Mutating a minibinder against a Corynebacterium DUF4313 protein

The target is a DUF4313 domain-containing protein from Corynebacterium.

Target sequence: MGNTDWNIPLNFYGKHFDLTVKVERYLDGGRIALQLTHLEDGWEECFTTLTVNSPDIFLEDEDRQVIVSHNVAKETLNAVIASGFLEPEPDAAVQMNMARVFVYSLTDKALEWVQGKLEDVPAV

Starting binder sequence: MEYRSRTFLYTAGGFTLSLWINEKDGKKRVKLFIEPGSNPNFELSEEVLREFEEVAKKILEKQ

Co-folded model of the target and the binder:
């Protein structure tokens, strides 16, 4: 059961996407990396990278917390939250020049799912 | 019929290298993206570009 997909339906600019969460680790520092993907003509394509890797932003729990990319559209983030993947309230907001970056926690269900996915990823 | 997807992510200088290696039905697709980080006003330096080149080369040599 740890090999099931986490599906996130999204209606975006009049088009429906069936997004799937792809879990990796950043090569530098090993933080959780999350990408939203979908199938295009049978090929997995990146819809967006949900996370950003900013080591200067402290995370109290790197196994549960992620930094959401400034470039993720509000509609996309709302769909991720609605799917139950992230807790709805951010843990922190960090002002970075002209941008505000938010730290979110995985829900308990998403945390268990993510840990299962990371256990299936072979060591590099 | 087998589908495989591997993504490698590496951050330097406020940018992230995203390398996608997808295989489907014996066909291989490699895509490379350079994504901005949390500050969109960062400029991508020549030093960071060289670092990304070296990282991508090492990953691809292992594939």
């Amino acid at each position: 059961m740890g090999n099931t997909d986490w599906n996130i339906p999204l209606n975006f600019y009049g088009k429906h996407f069936d997004l799937t969460v792809k879990v990796e680790r950043y090569l530098d520092g090993g933080r959780i990396a999350l990408q939203l993907t979908h199938l295009e003509d049978g090929w997995e394509e990146c819809f967006t990278t949900l996370t950003v890797n900013s080591p200067d932003i402290f995370l109290e729990d790197e196994d549960r917390q992620v930094i959401v990319s400034h470039n993720v559209a509000k509609e996309t983030l709302n769909a991720v939250i609605a799917s139950g993947f992230l807790e709805p309230e951010p843990d922190a907001a960090v002002q970075m020049n002209m941008a505000r970056v938010f730290v979110y926690s995985l829900t308990d269900k998403a945390l268990e799912w993510v840990q299962g996915k990371l256990e299936d990823v072979p060591a590099v | 019929m087998e589908y495989r997807s591997r993504t490698f992510l590496y951050t330097a200088g406020g940018f992230t290298l995203s390398l996608w290696i997808n295989e489907k039905d014996g066909k291989k697709r490699v895509k490379l993206f350079i994504e901005p980080g949390s500050n969109p006003n960062f400029e991508l330096s020549e030093e960071v570009l060289r670092e990304f080149e070296e990282v991508a080369k090492k990953i691809l040599e292992k594939q």

All structures and changes in binding described here are computer predictions, not laboratory measurements.

Trial 1. Q: What happens on mutating the binder's serine 5 to threonine in strand 1 and asparagine 22 to methionine in strand 2? A: The design is expected to be a stronger binder and becomes the template, the design on which further mutations are made. Asn22 lies against target Trp43 and hydrogen-bonds to the backbone of target Glu44, whereas Met22 packs against both. Thr5 keeps serine's hydrogen bond to Glu44 but loses those to target Lys22. Methionine's flexible, nonpolar chain may suit the surface beside the tryptophan, though the two mutations cannot be credited separately.

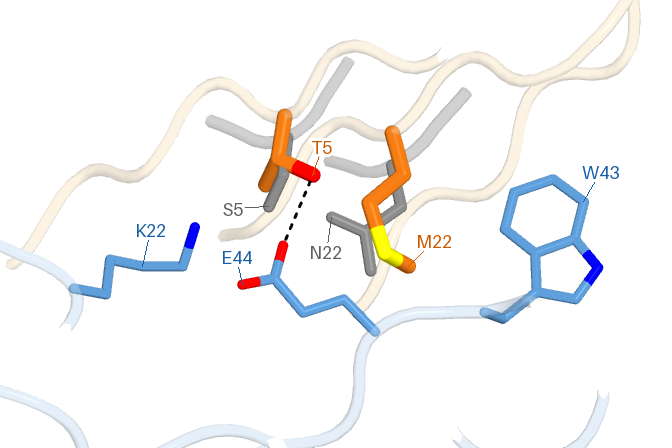
Serine 5 to threonine and asparagine 22 to methionine, with old side chains in gray, new ones in orange, and target Lys22, Trp43 and Glu44 in blue. Only one of the repeated predictions is pictured each time, with dashes for its possible hydrogen bonds; a bond that most other predictions lack is treated as absent in the text.

Trial 2. Q: How does the binder fare with methionine 22 to valine and, in strand 3, phenylalanine 33 to leucine? A: It underperforms in silico, so the template stays. Val22 still touches target Trp43 but no longer Glu44, while Leu33 rests on target Cys46 as phenylalanine does. Valine may be too short to span both residues, or the missing aromatic ring at position 33 may matter.

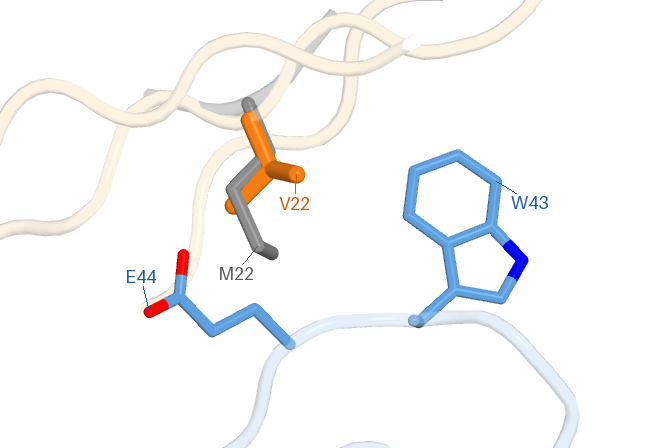
Methionine 22 to valine, beside target Trp43 and Glu44.

Trial 3. Q: What does serine 18 to alanine do in the binder's second strand? A: The mutant comes out behind in the prediction and is dropped. Ser18 hydrogen-bonds to target Gln35, which Ala18 only grazes. Since the mutation removes just the hydroxyl, that bond is the likely reason serine does better.

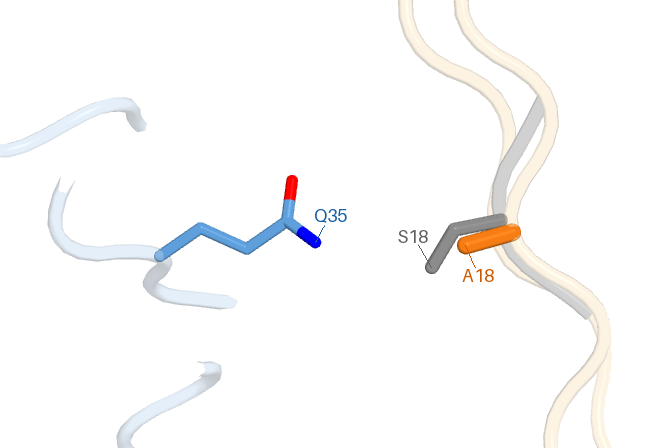
Serine 18 to alanine, beside target Gln35.

Trial 4. Q: What is the effect of threonine 7 to alanine in the binder's first strand? A: Predicted binding is about the same, and the template keeps threonine. Thr7 leans on target Lys22, while Ala7 touches target Glu24 and hydrogen-bonds to it through the binder's backbone. That bond needs no particular side chain, which may help explain the tolerance.

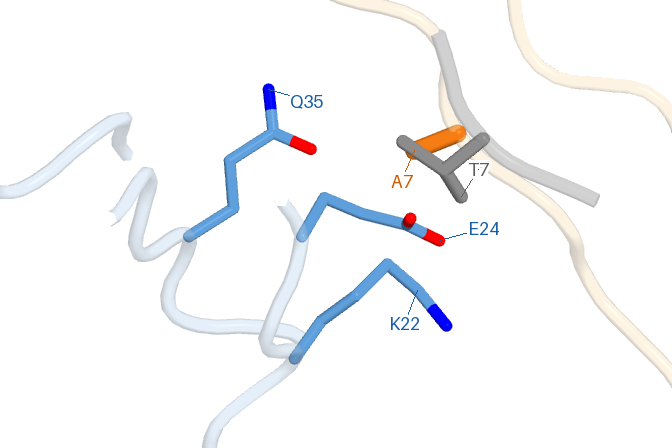
Threonine 7 to alanine, with target Lys22, Glu24 and Gln35.

Trial 5. Q: What follows from glycine 37 to leucine in a binder loop? A: The prediction is roughly level, and the mutation is not kept. Gly37 only skims target Val52, His70 and Asn71. Leu37 also reaches target Asn53 and Met96, but all these contacts remain faint. There appears to be room for a larger side chain without a snug fit.

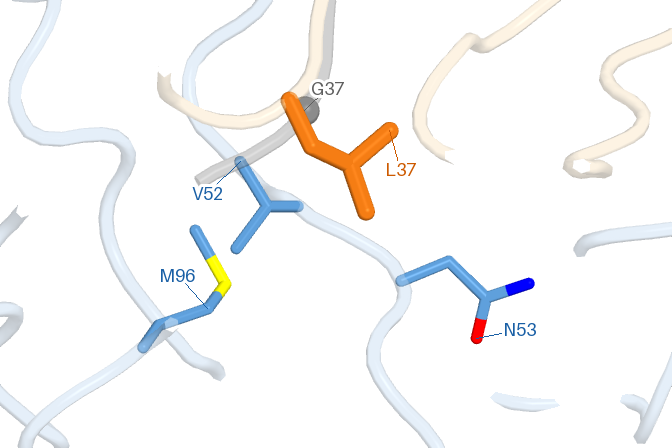
Glycine 37 to leucine, with target Val52, Asn53 and Met96.

Trial 6. Q: How does tyrosine 3 to leucine, in the loop at the binder's N terminus, affect the design? A: It outperforms the template in silico and replaces it, carrying Thr5 and Met22 along. Tyr3 packs against target Trp43 and Glu44 and hydrogen-bonds to the Glu44 backbone. Leu3 keeps the packing without the bond. A smaller nonpolar side chain may fit more easily here, though the contacts alone do not explain the gain.

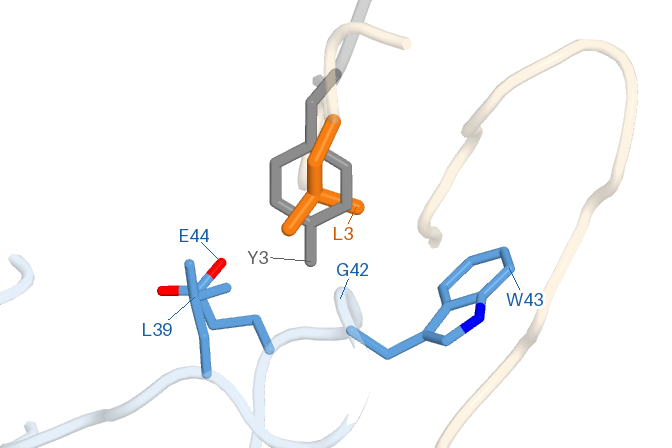
Tyrosine 3 to leucine, with target Leu39, Gly42, Trp43 and Glu44.

Trial 7. Q: What if the binder combines threonine 7 to alanine with glycine 37 to isoleucine? A: The pair performs about as well as the template in silico, and neither mutation is adopted. Ala7 gives up threonine's contact with target Lys22, keeps the one with target Glu24 and adds a backbone hydrogen bond to it. Where glycine hardly meets the target, Ile37 settles against target Val52 and Met96, and its backbone bonds to target His70. Binder Asn39 loses contact with target Asn97, so gains and losses may cancel.

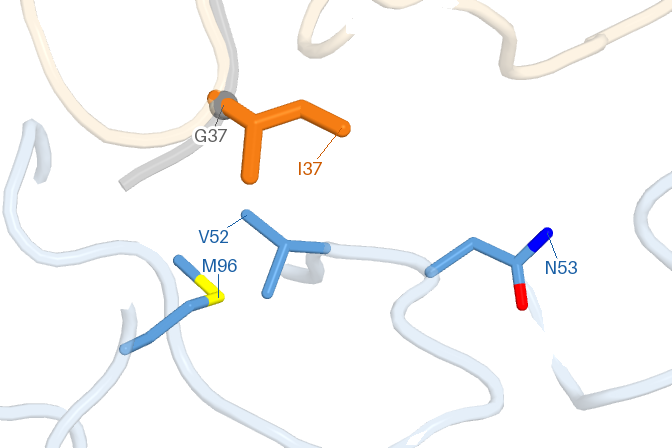
Glycine 37 to isoleucine, with target Val52, Asn53 and Met96.

Trial 8. Q: What comes of serine 18 to glutamate together with asparagine 41 to glutamine, the latter in a binder loop? A: This design is expected to be a much weaker binder and is set aside. Glu18 keeps serine's hydrogen bond to target Gln35 and adds one to target Thr49, but binder Trp20 loses its own bond to Gln35. Asn41 brushes target Met98, whereas Gln41 has no lasting contact. The longer, charged glutamate may disturb its neighbors, or glutamine may unsettle the loop; this trial cannot separate the two.

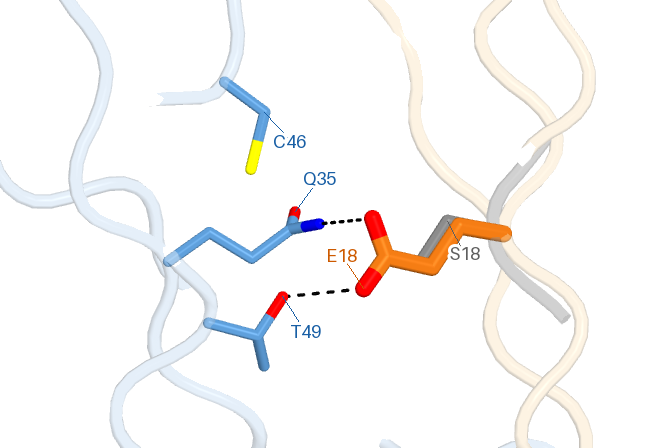
Serine 18 to glutamate, with target Gln35, Cys46 and Thr49.

Trial 9. Q: How does the design respond to glutamate 35 to serine in the binder's third strand? A: It comes out behind in the prediction, so glutamate stays. Glu35 hydrogen-bonds to target Thr49, while Ser35 makes no consistent contact with the target. Serine can form hydrogen bonds too, but is probably too short to reach this partner.

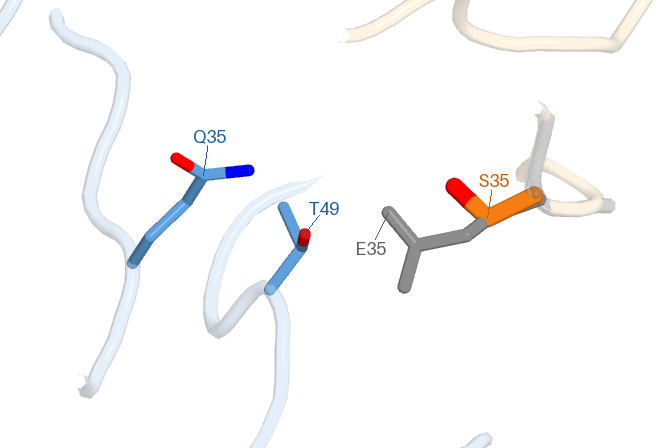
Glutamate 35 to serine, with target Gln35 and Thr49.

Trial 10. Q: What happens with lysine 27 to glutamate in the binder's third strand and asparagine 39 to aspartate in a loop? A: Expected binding hardly changes, and the template is retained. Glu27 lies against target Trp43 just as lysine does, suggesting that this contact relies more on the side chain's carbon atoms than on its charge. Asp39 keeps asparagine's contact with target Asn97 and adds a hydrogen bond to it. Elsewhere, binder Thr11 loses its packing against target Tyr26 and a hydrogen bond to target Asp28.

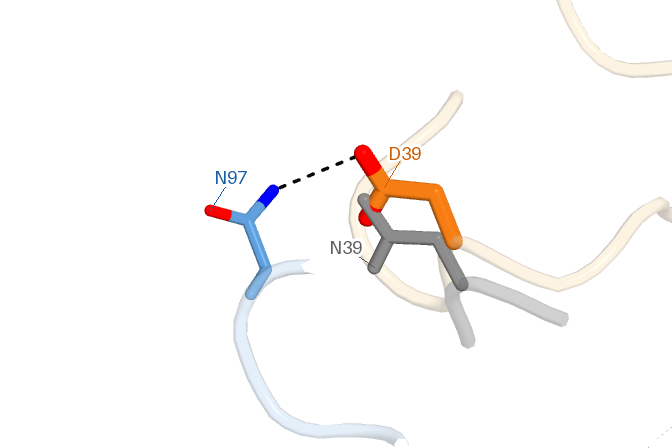
Asparagine 39 to aspartate, beside target Asn97.

Trial 11. Q: What does methionine 22 to phenylalanine do to the binder? A: The mutant underperforms by a wide margin in silico and is discarded. Phe22 touches target Trp43 and Glu44 as methionine does, but binder Lys24 loses its packing against target Gly42, and binder Lys27 comes away from Trp43. The rigid ring probably crowds a patch that flexible methionine can share with its neighbors.

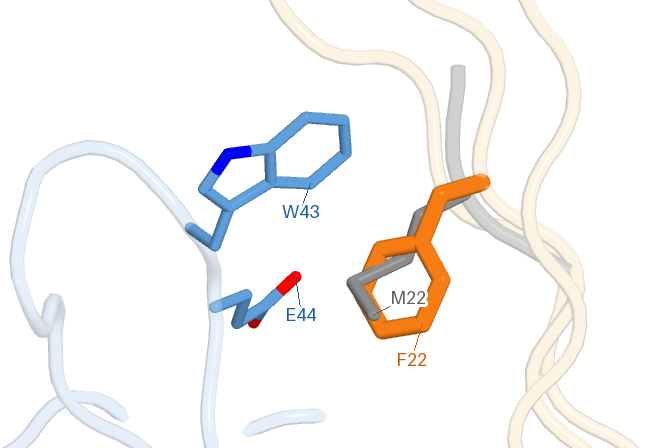
Methionine 22 to phenylalanine, beside target Trp43 and Glu44.

Trial 12. Q: How does the binder fare with methionine 22 to serine and, in strand 3, lysine 31 to arginine? A: It falls far behind in the prediction, and neither mutation is kept. Ser22 retains contact with target Trp43 but loses Glu44. Arg31 preserves lysine's salt bridge to target Glu45 and adds a hydrogen bond to the Glu44 backbone, while binder Thr11 and Trp20 lose hydrogen bonds. Serine, like valine, may be too short for position 22, although arginine could share the blame.

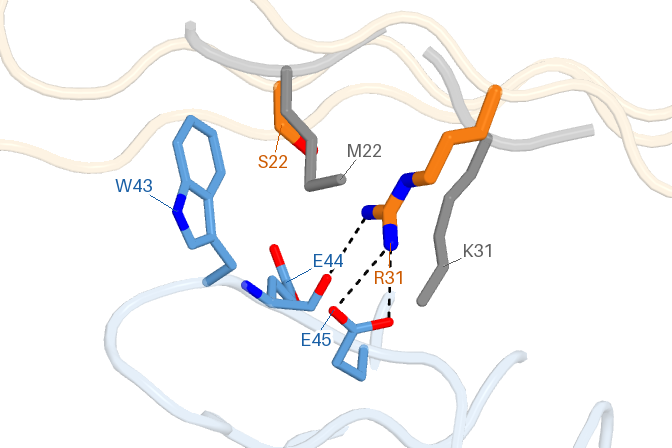
Methionine 22 to serine and lysine 31 to arginine, with target Trp43, Glu44 and Glu45.

Trial 13. Q: What is the effect of the binder mutation asparagine 39 to aspartate on its own? A: The design comes out about even in the prediction, and asparagine stays. Asn39 rests against target Asn97, and Asp39 touches target Met98 as well. Binder Thr11 loses packing against target Tyr26 and hydrogen bonds to target Asp28 and Asn53, so those contacts seem either dispensable or offset here.

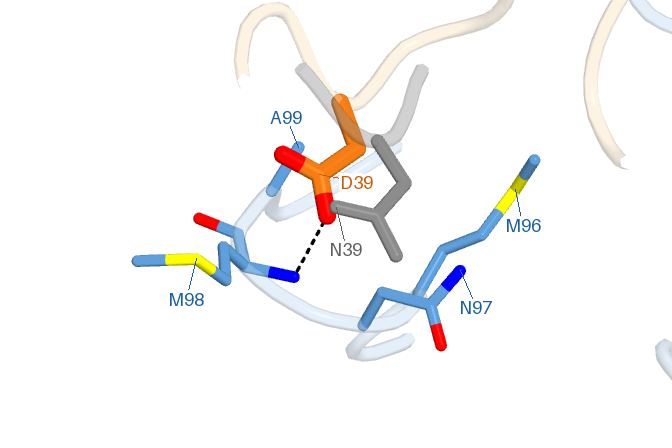
Asparagine 39 to aspartate, with target Met96, Asn97, Met98 and Ala99.

Trial 14. Q: What follows from asparagine 41 to glycine in the binder's loop? A: A much weaker binder is expected, and the template stands. Asn41 makes only glancing contact with target Met98, yet the glycine variant cannot be placed reliably on the target, so its contacts are unknown. Losing so faint a contact does not explain the result. Asparagine may support a loop shape that flexible glycine, and perhaps the longer glutamine of trial 8, cannot hold.

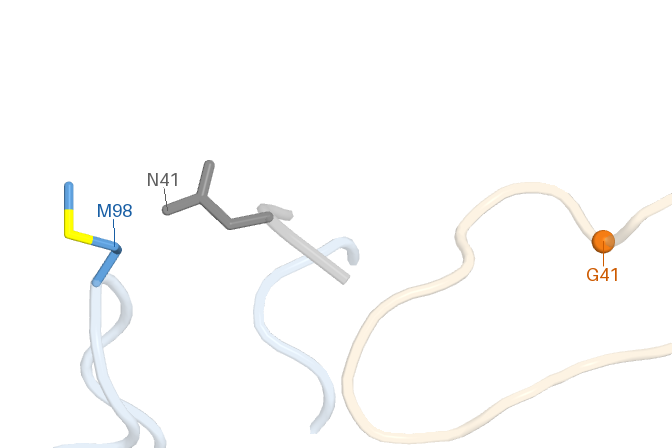
Asparagine 41 to glycine, with the variant laid onto the template's pose near target Met98.

Trial 15. Q: How does serine 38 to alanine, in the same binder loop, affect the design? A: In silico it roughly matches the template, which is kept. Ser38 lightly touches several target residues, including Val52, His70 and Met96, while Ala38 sits against Met96. The hydroxyl appears to contribute little here, unlike that of binder Ser18.

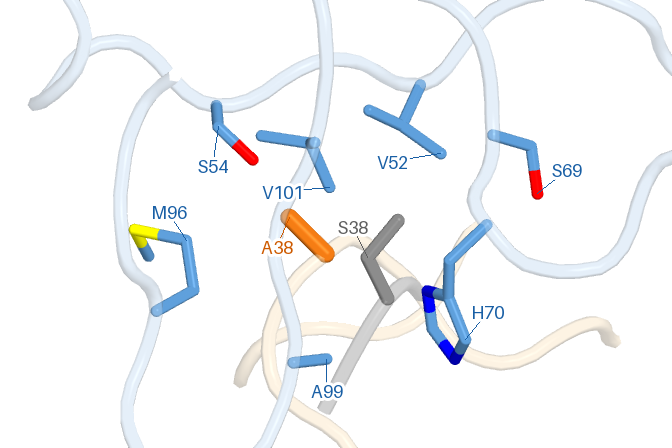
Serine 38 to alanine, with target residues including Val52, His70 and Met96.

Trial 16. Q: What if the binder pairs glycine 37 to isoleucine with asparagine 39 to aspartate? A: Predicted binding stays about the same, and neither mutation is carried forward. Ile37 replaces glycine's faint contacts with packing against target Val52 and Met96. Position 39 shifts from target Asn97 to Met98, and the backbone of binder Ser38 gains a hydrogen bond to target His70. The contacts do not reveal why this closer approach brings no benefit.

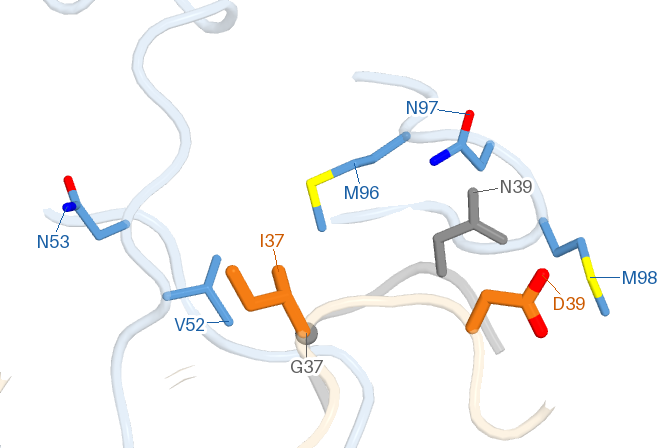
Glycine 37 to isoleucine and asparagine 39 to aspartate, with target Val52, Asn53, Met96, Asn97 and Met98.

Trial 17. Q: What comes of leucine 3 to isoleucine together with phenylalanine 33 to tyrosine in the binder? A: The design underperforms heavily in silico and is dropped. Leu3 touches target Trp43 and Glu44, but Ile3 meets only Trp43. Tyr33 keeps phenylalanine's contact with target Cys46. Isoleucine's branch near the backbone may fit poorly, or tyrosine's hydroxyl may be hard to accommodate; neither mutation is tested alone.

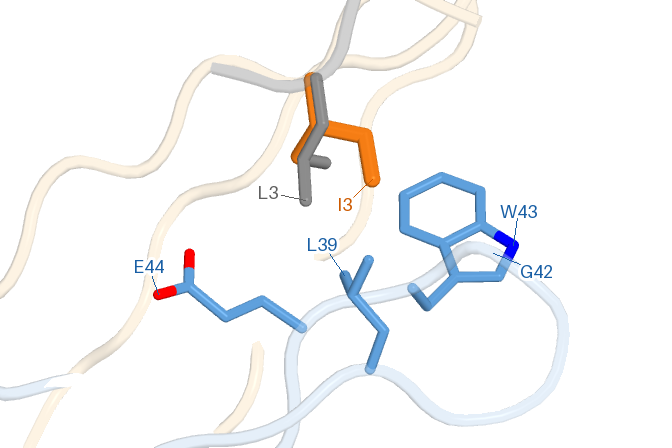
Leucine 3 to isoleucine, with target Leu39, Gly42, Trp43 and Glu44.

The best design overall is the template from trial 6, which carries tyrosine 3 to leucine, serine 5 to threonine and asparagine 22 to methionine. It is expected to be a stronger binder than the starting design, and its interface is predicted with confidence.

Final binder sequence: MELRTRTFLYTAGGFTLSLWIMEKDGKKRVKLFIEPGSNPNFELSEEVLREFEEVAKKILEKQ

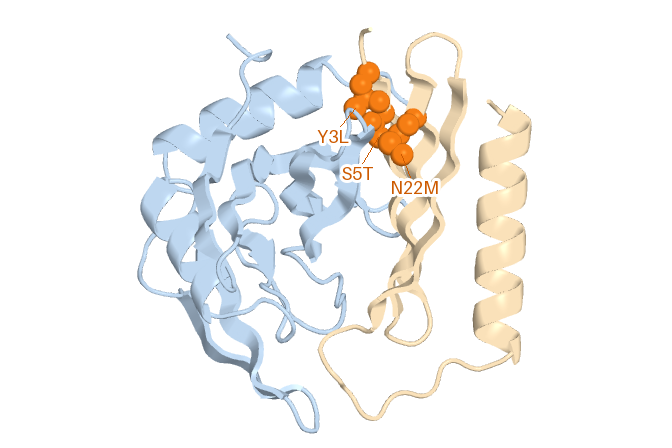
The final complex, with the target in pale blue, the binder in pale orange and the mutated side chains Leu3, Thr5 and Met22 as orange spheres.

The predictions favor a binder that covers target Trp43 and Glu44 with nonpolar side chains of suitable shape: leucine at binder position 3 and long, flexible methionine at 22. They also favor polar groups with the reach to meet their partners, namely binder Ser18 for target Gln35 and binder Glu35 for target Thr49. Binder Asn41 is worth preserving despite its slight contact.

The modelled interface also rests on binder Leu9, whose backbone pairs with that of target Leu27, and binder Trp20, which spans target Gln35, Thr37 and Glu44 to Cys46; neither is tested by mutation. Binder Lys31 supplies a positive charge for target Glu45, and binder Phe33 a nonpolar ring for target Cys46. The mutations tried at binder positions 7, 27 and 37 to 39 make little predicted difference, even when they add contacts.

The predictions argue against phenylalanine at binder position 22, alanine at 18, serine at 35 and glycine at 41. Short side chains at 22, isoleucine at 3, glutamate at 18, arginine at 31, leucine or tyrosine at 33 and glutamine at 41 also call for caution, although each comes out behind only as part of a pair.